Scientist: The target is an IS3 family transposase from Gammaproteobacteria, possibly a single domain of it: MGKIAENTLNREFTAQKPNQKWVTDVTEFKVGSEKVYLSPMIDLYNQEVISYEVRKSVALPLVTNMLRTATAKLKPNEKPIVHSDQGWQYQNTQYQKHLKEKGLQQSMSRKGNCLDNAVAENFFGILKSEMYHNETFIDANELIENIKEYIHYYNNERIKLKLKGLSPIQYRNQALAAA

The starting nanobody, numbered sequentially along its chain, is: QVQLQESGGGLVQAGGSLRLSCAASERSVSDYNMGWFRQGPGKEREFAAAITRYVGTTYYADSVKGRFTISRDNDKNTVYLQMNSLKPDDTAVYYCAADDAPTLTRRYEPSAYDYWGQGTQVTVSS

Co-folded model of the target and the binder:
């Protein structure tokens, strides 16, 4: 297991450009006797889910596959700070080695401070209230496919007042055109 | 609103194949979860297949799984149902349906779909 990283976000949970500050967390879903885990990477610029992994297991690939996919999209000059809680998965040496190899700074919330990762918790709340609660799923595989469908909708079509009535991807595209 | 028109039905011998088409107009098929339903003689309309809006995940009724394939061609604005190894029990009017919800949680229920085609007859002879 690696070391706990310093909290370099220090309550600055906004970003002025894409790929400056990323946050990640894991949430659990129950379906019958099974469990499903979702591990997203969220860009603080527009609250876009830029990568995710969803599995029936909380094993290390849940976060390392997600991280690898997210960092593969970076241009050479993009070096986001990657923020999480102090979870065992983010202290894992394979996770931290990948960040180091990409030249990325790791940041962690202080122990017991739920406000430090509020963006991820807010995303989980929206996803669960809009897609998961009050619905019945046949099994874990059906839930997994619906999570994937929801995330596509969230990024591309779900408008947000905070983003001036645009979806996360629309907001990013508007900013790129204006630059 | 989307307008749906099925085609490709007809008479086929058992063991044969047909491909149904569902052409959309006024809107893109990529804006919808798309489904195929069928109604046999004296039976209620039942789910056959669906394809999800964003990811393109496919679902099939147990009675057709392995024999039917749903697909989507965004360039032609058309959804297809490839039906292989047809049986007399597959005889039905086949309907294309569309649902603009963000996810497809009730894919088996006709009431989950707001837009429907007129249907095309498929008859499978012994």
């Amino acid at each position: 297991m690696g070391k706990i990283a310093e909290n370099t976000l220090n309550r600055e949970f906004t970003a002025q450009k894409p790929n400056q500050k990323w946050v990640t967390d894991v949430t659990e879903f129950k379906v019958g006797s099974e469990k499903v885990y979702l591990s997203p990477m969220i860009d603080l610029y527009n609250q876009e889910v830029i990568s995710y992994e969803v599995r029936k297991s909380v094993a290390l690939p849940l976060v390392t596959n997600m991280l690898r996919t997210a960092t593969a999209k970076l241009k050479p000059n993009e070096k986001p700070i990657v923020h999480s809680d102090q979870g065992w998965q983010y202290q894992n040496t394979q996770y931290q080695k990948h960040l180091k190899e990409k030249g990325l700074q790791q940041s962690m919330s202080r122990k017991g401070n739920c406000l430090d990762n509020a963006v991820a918790e807010n995303f989980f709340g929206i996803l669960k209230s809009e897609m998961y609660h009050n619905e019945t799923f046949i099994d874990a595989n059906e839930l997994i496919e619906n999570i994937k469908e929801y995330i596509h909708y969230y990024n591309n079509e779900r408008i947000k007042l905070k983003l001036k009535g645009l979806s996360p991807i629309q907001y990013r595209n508007q900013a790129l055109a204006a630059a | 609103q989307v307008q749906l028109q099925e085609s490709g039905g007809g008479l086929v011998q058992a063991g044969g194949s047909l491909r149904l088409s569902c052409a959309a107009s006024e809107r893109s098929v990529s804006d919808y979860n798309m489904g195929w339903f069928r109604q046999g003689p004296g039976k209620e309309r039942e789910f056959a297949a669906a394809i999800t809006r964003y990811v393109g995940t496919t679902y099939y009724a147990d009675s057709v799984k392995g024999r039917f394939t749903i697909s989507r061609d965004n360039d032609k604005n058309t959804v297809y149902l490839q039906m292989n190894s047809l049986k007399p029990d597959d005889t039905a009017v086949y309907y294309c349906a569309a649902d603009d919800a963000p996810t497809l949680t009730r894919r088996y229920e006709p009431s989950a779909y707001d837009y429907w085609g007129q249907g095309t007859q498929v008859t499978v002879s012994s």

Colleague: The structures and binding effects here are all computational estimates, and it would take experiments to confirm them.

Scientist: What happens with T103I, in the nanobody's CDR3?

Colleague: Predicted affinity is essentially unchanged. Thr103 rests against Glu149 and Tyr150 on a target helix, and isoleucine touches the same residues. Both side chains branch at the beta carbon, so they may fill the space similarly. The starting design remains the parent.

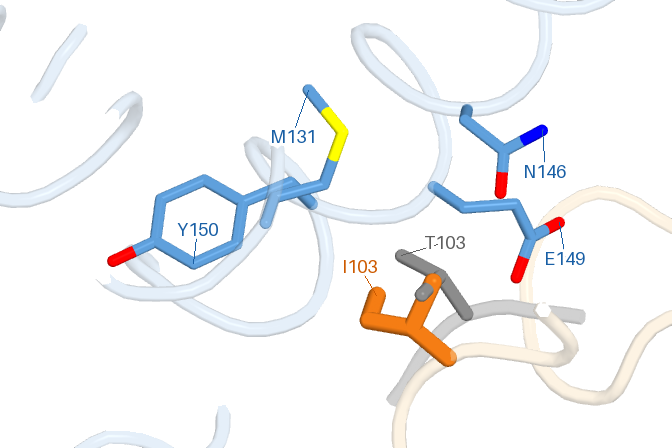
T103I near the target's Met131, Asn146, Glu149 and Tyr150, with the old side chain gray, the new one orange and target residues blue. Here and below, any dashes link polar atoms that lie close in one sampled model; the text counts only contacts that most of the models share.

Scientist: And R53Y, in CDR2?

Colleague: It underperforms the parent in silico. Arg53 forms a salt bridge with the target's Glu157, which a neutral tyrosine cannot do. The mutant has no reliable modelled pose, so the lost charge pairing is only a likely explanation. Arginine stays.

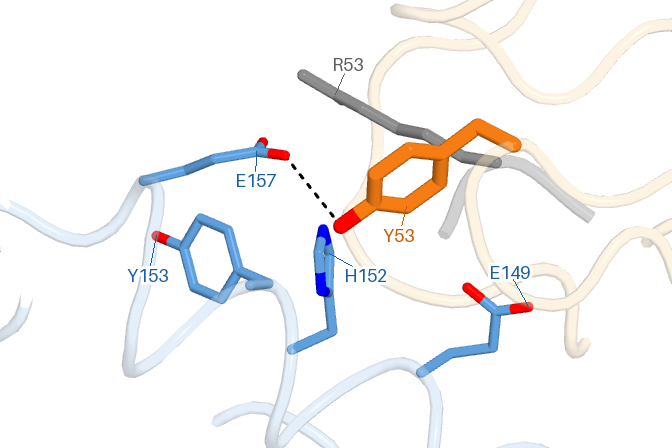
R53Y with target residues Glu149, His152, Tyr153 and Glu157.

Scientist: What does V55L do in the same loop?

Colleague: Computed binding goes up. Val55 lies against the target's Lys148 and Glu149, with a backbone hydrogen bond to Glu149. Leucine keeps all that and extends to His152, so its extra reach probably covers more of the helix. Elsewhere, the binder's Arg53 gains a backbone hydrogen bond to Glu149, and Thr103 now meets the target's Met131. This becomes the parent.

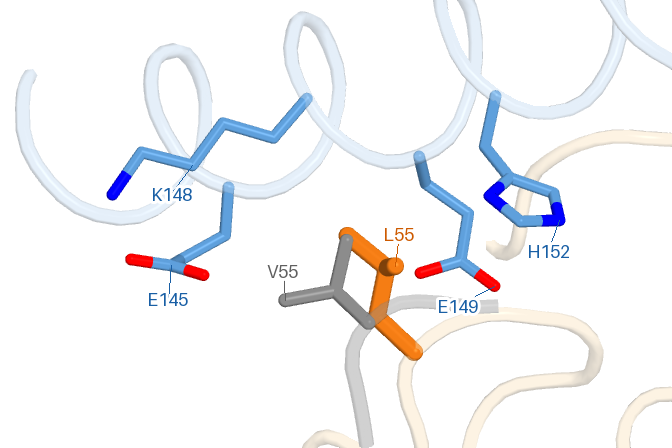
V55L beside Glu145, Lys148, Glu149 and His152 of the target.

Scientist: With Leu55 in place, how does T103S fare?

Colleague: Predicted affinity falls. Thr103 now sits against the target's Met131, Glu149 and Tyr150. Serine keeps the hydroxyl but lacks the methyl group, which suggests that nonpolar bulk matters here, though the mutant cannot be placed with confidence. It is dropped.

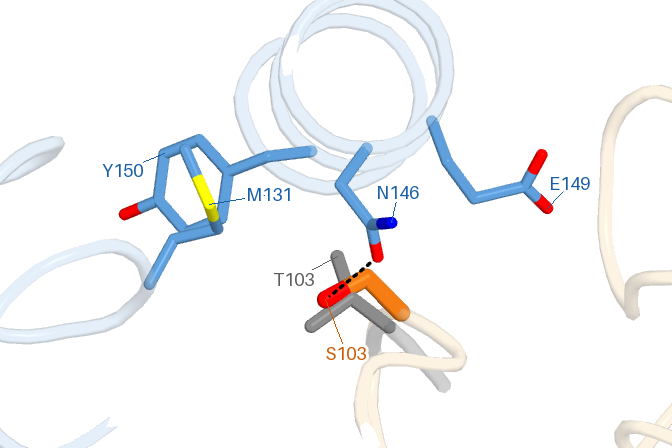
T103S with the target's Met131, Asn146, Glu149 and Tyr150.

Scientist: And T103I on this parent?

Colleague: This time it is predicted to boost binding, and Ile103 is carried forward. The contacts don't explain the gain: isoleucine retains the target's Glu149 and Tyr150 but loses Met131, while the binder's Thr105 comes away from Phe137. A more hydrophobic side chain may suit the site, but the same mutation was neutral before Leu55, so its benefit seems to depend on context.

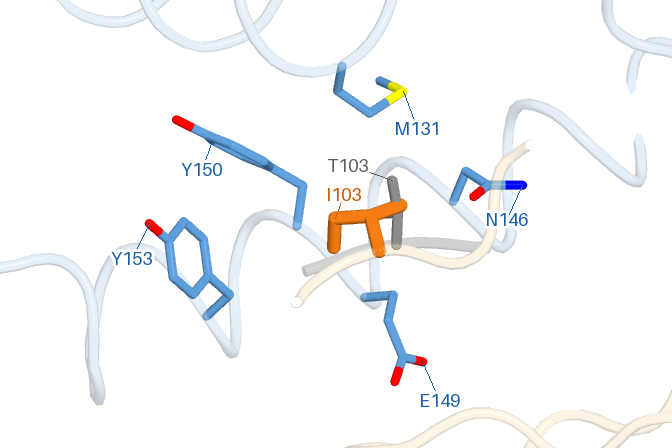
T103I among target residues Met131, Asn146, Glu149, Tyr150 and Tyr153.

Scientist: What about the same substitution in CDR2, T52I?

Colleague: Predicted affinity decreases sharply. Thr52 both touches the target's Glu149 and hydrogen-bonds to it. Isoleucine has no hydroxyl and would put a larger, greasy group beside a carboxylate. That is a plausible cause, although there is no trustworthy pose to check it against. The parent keeps threonine.

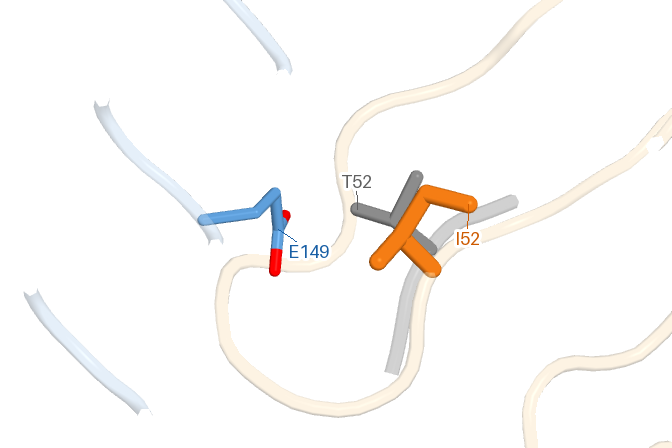
T52I next to the target's Glu149.

Scientist: How does R53H compare with the parent?

Colleague: It underperforms by a wide margin in silico. Arg53 links to the target's Glu149 through a backbone hydrogen bond and to Glu157 through its charge. Histidine is shorter and mostly uncharged at neutral pH, so it is probably a poor partner for Glu157. Its pose is uncertain, and it is set aside.

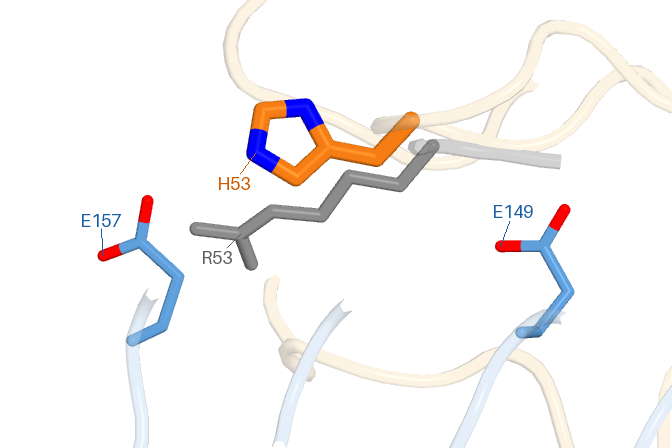
R53H with Glu149 and Glu157 of the target.

Scientist: Suppose R53H comes together with R106G in CDR3?

Colleague: Computed binding again goes far down, leaving the parent in place. Arg106 only grazes the target's Glu135, so glycine removes little direct contact, though it could loosen the loop. No dependable pose emerges. R53H is already very damaging alone, so this round says little about position 106.

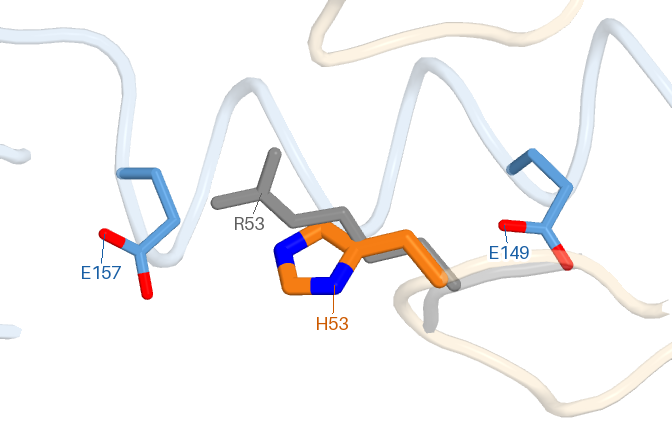
R53H, one mutation of the pair, near the target's Glu149 and Glu157.

Scientist: What is the effect of R107N, in CDR3?

Colleague: It is predicted to diminish binding. Arg107 makes a salt bridge with the target's Glu142, whereas the short, neutral asparagine hardly reaches that residue. The binder's Arg106 picks up a salt bridge to Glu135, apparently without making up the loss. Arg107 stays for this round.

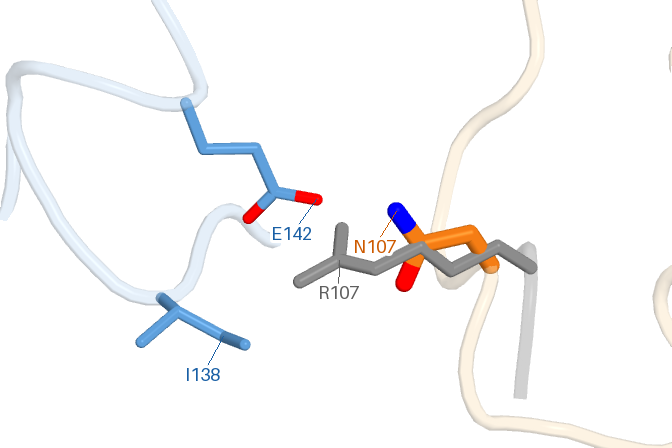
R107N beside target residues Ile138 and Glu142.

Scientist: And T105P, in that same loop?

Colleague: Computed binding holds about level. Thr105 touches and hydrogen-bonds to Glu135 in a target loop. Proline gives up the bond, keeps the contact and adds Phe137. Meanwhile the binder's Ile103 gains contact with Met131 and Asn146, and Leu104 makes a backbone hydrogen bond to Asn146. The gains and the loss may simply cancel, and the parent is unchanged.

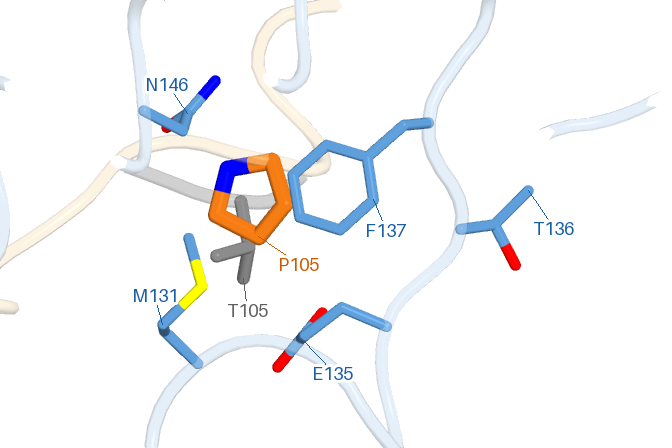
T105P with the target's Met131, Glu135, Thr136, Phe137 and Asn146.

Scientist: Back in CDR2, what comes of L55M?

Colleague: Predicted affinity falls steeply, so leucine is retained. Methionine preserves the contacts with the target's Lys148 and Glu149, including the backbone hydrogen bond, but loses His152. Branched leucine may fit this surface better than a flexible, unbranched chain. Valine also missed His152, though, and that contact alone hardly explains so large a drop.

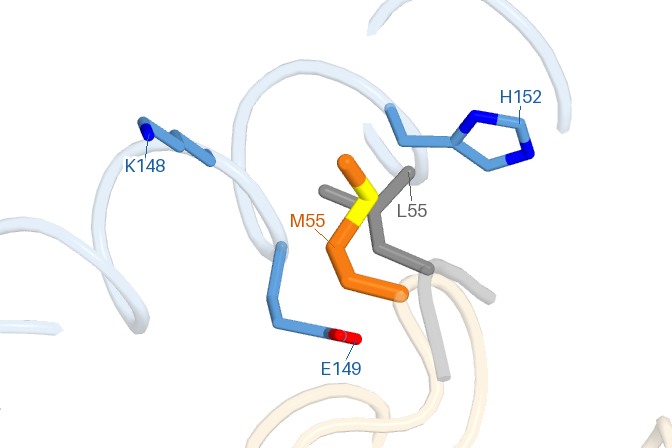
L55M against Lys148, Glu149 and His152 of the target.

Scientist: What about R53T?

Colleague: Predicted affinity decreases. Threonine only brushes the target's Glu149, and both the backbone hydrogen bond there and the salt bridge to Glu157 are gone. Tyrosine, histidine and threonine all trail arginine, consistent with a need for a long, positively charged side chain. Arg53 remains.

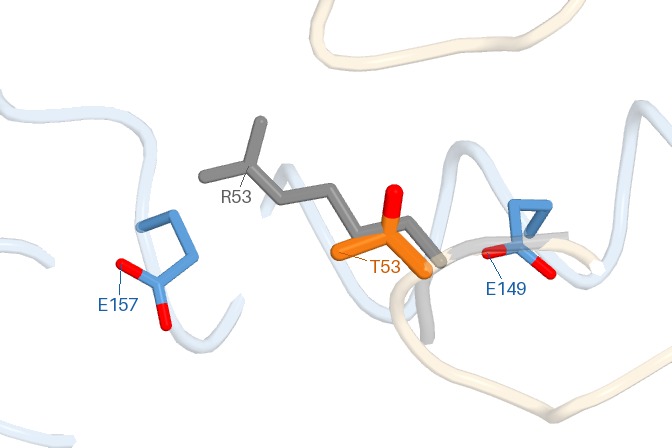
R53T near target residues Glu149 and Glu157.

Scientist: How does T105H do in CDR3?

Colleague: It outperforms the parent in silico and replaces it. Histidine gives up threonine's hydrogen bond to the target's Glu135 but forms one to the backbone of Met131, and its ring nestles against Met131, Glu135 and Phe137. The binder's Ile103 also gains Met131 and Asn146. Proline brought similar Ile103 contacts and reached Phe137 without a net gain, so histidine's own hold on Met131 is the likelier advantage.

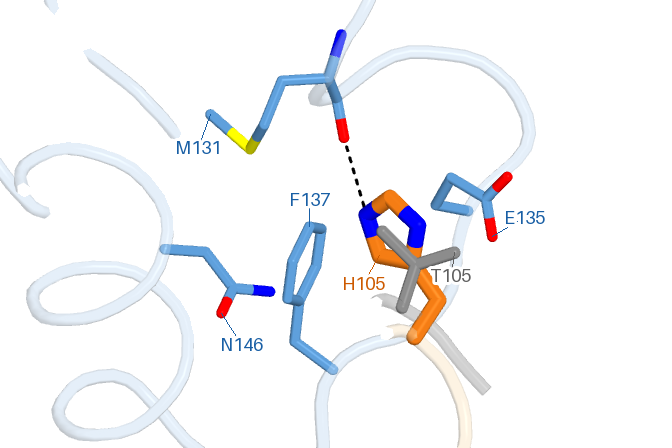
T105H with the target's Met131, Glu135, Phe137 and Asn146.

Scientist: And R107Y with Y108H, further along that loop?

Colleague: Predicted affinity rises, and both are carried forward. Tyr107 trades arginine's salt bridge with the target's Glu142 for packing against Ile138 and Glu142. His108 touches Ile138, as the old tyrosine did, and the binder's Tyr59 in CDR2 now meets Glu142. Broad aromatic contact may replace the charge pair in a way little asparagine could not, but neither mutation is tested alone, so the credit belongs to the pair.

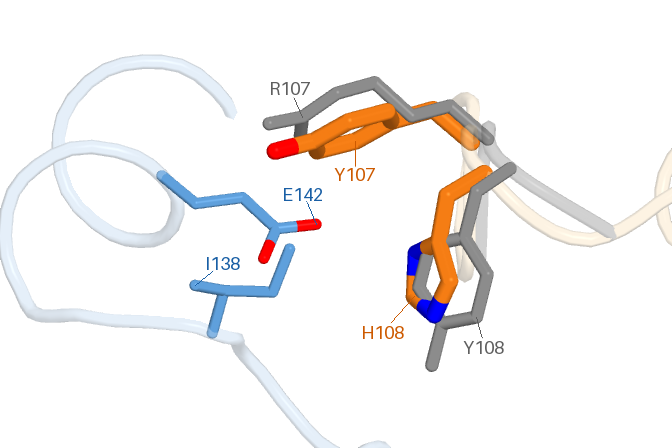
R107Y and Y108H beside Ile138 and Glu142 of the target.

Scientist: What happens when P102Y and I103N go into CDR3 together?

Colleague: Computed binding goes down sharply, and neither is kept. In the parent, Pro102 leans on the target's Tyr153, while Ile103 lies among Met131, Asn146, Glu149 and Tyr150. Tyrosine swaps a compact, rigid residue for a bulky one, and asparagine brings a polar amide to a site filled by hydrocarbon. Either could be responsible, and the pose is too uncertain to tell.

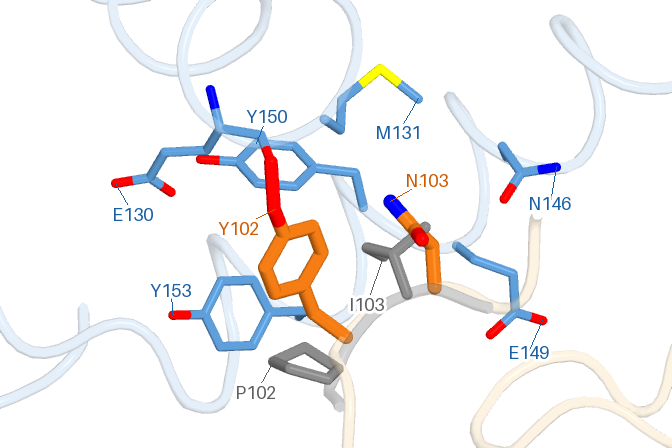
P102Y and I103N among target residues Glu130, Met131, Asn146, Glu149, Tyr150 and Tyr153.

Scientist: What does T52A do in CDR2?

Colleague: It is predicted to diminish binding greatly. Alanine still touches the target's Glu149 but cannot make threonine's hydrogen bond. The binder also loses the Arg53 backbone bond to Glu149, the Tyr59 contact with Glu142 and the His105 packing on Met131, although Leu104 gains a backbone bond to Asn146. With both a larger and a smaller nonpolar residue doing badly, the hydroxyl looks like an anchor. Thr52 stays.

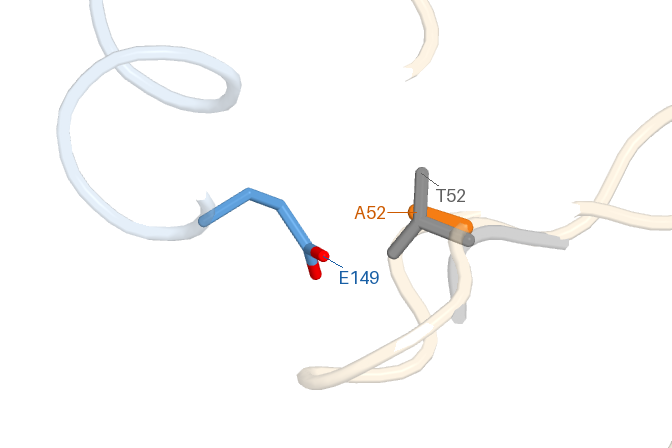
T52A with the target's Glu149.

Scientist: And H105V, in CDR3?

Colleague: Predicted affinity falls a long way, so histidine is kept. Valine still meets the target's Glu135 and Phe137, but it neither touches Met131 nor bonds to its backbone. The binder's Tyr59 also loses Glu142. This supports the idea that a ring able to hydrogen-bond offers more here than nonpolar contact alone.

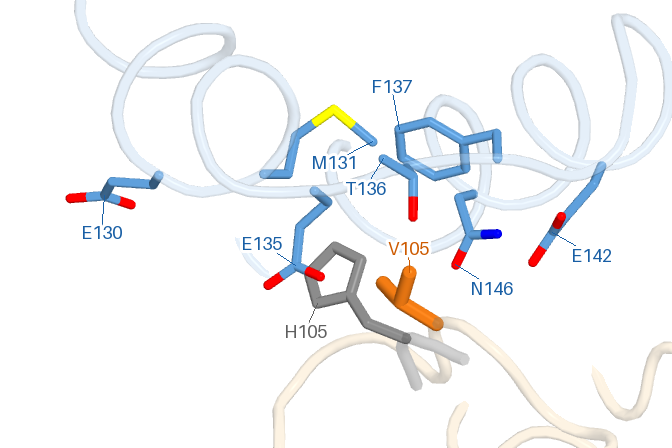
H105V amid Glu130, Met131, Glu135, Thr136, Phe137, Glu142 and Asn146 of the target.

Scientist: What about T52P in CDR2 combined with R106P in CDR3?

Colleague: The pair badly underperforms in silico and is discarded. In this parent, Thr52 hydrogen-bonds to the target's Glu149 and Arg106 forms a salt bridge with Glu135. Proline can supply neither side-chain interaction and may distort both loops. Without a credible pose the effects can't be separated, though the other results at position 52 suggest that mutation could be enough.

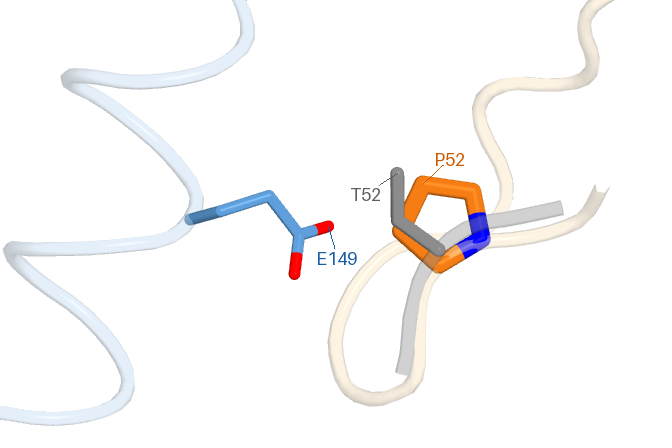
T52P, one mutation of the pair, beside the target's Glu149.

Scientist: Which design comes out best overall?

Colleague: The one carrying V55L, T103I, T105H, R107Y and Y108H. Its predicted affinity is far higher than the starting nanobody's, and its interface is modelled with confidence. Its sequence is: QVQLQESGGGLVQAGGSLRLSCAASERSVSDYNMGWFRQGPGKEREFAAAITRYLGTTYYADSVKGRFTISRDNDKNTVYLQMNSLKPDDTAVYYCAADDAPILHRYHEPSAYDYWGQGTQVTVSS

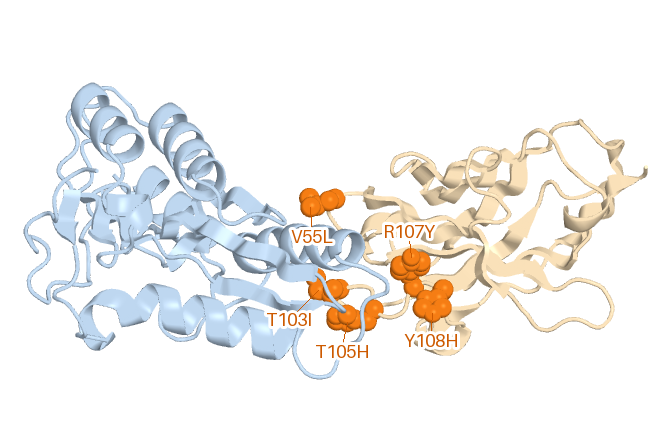
The whole final complex, with the target pale blue, the binder pale orange and the side chains that differ from the start as orange spheres.

Scientist: So what does this target want from a binder?

Colleague: The predictions favor polar anchors on its acidic helical surface, with well-fitted packing around them. In CDR2, that means threonine's hydroxyl at position 52 for the target's Glu149, arginine at 53 for Glu157, and leucine at 55 to reach His152. The binder's Tyr54 contacts Glu149, His152, Tyr153 and Glu157, and Thr57 hydrogen-bonds to Glu145, though neither is varied here.

In CDR3, they favor hydrophobic isoleucine at 103 alongside Leu55, and histidine at 105 to bond to the target's Met131 backbone and lie against Phe137. Tyr107 and His108 are favored as a pair, covering the target's Ile138 and Glu142. The binder's Pro102 on Tyr153 and Arg106 on Glu135 add support, but are never changed alone.

The things to avoid, on these predictions, are removing the hydroxyl at 52 or the charge at 53, methionine at 55, serine at 103, valine at 105 and asparagine at 107. Pairing tyrosine at 102 with asparagine at 103 is also disfavored, as is putting prolines at both 52 and 106.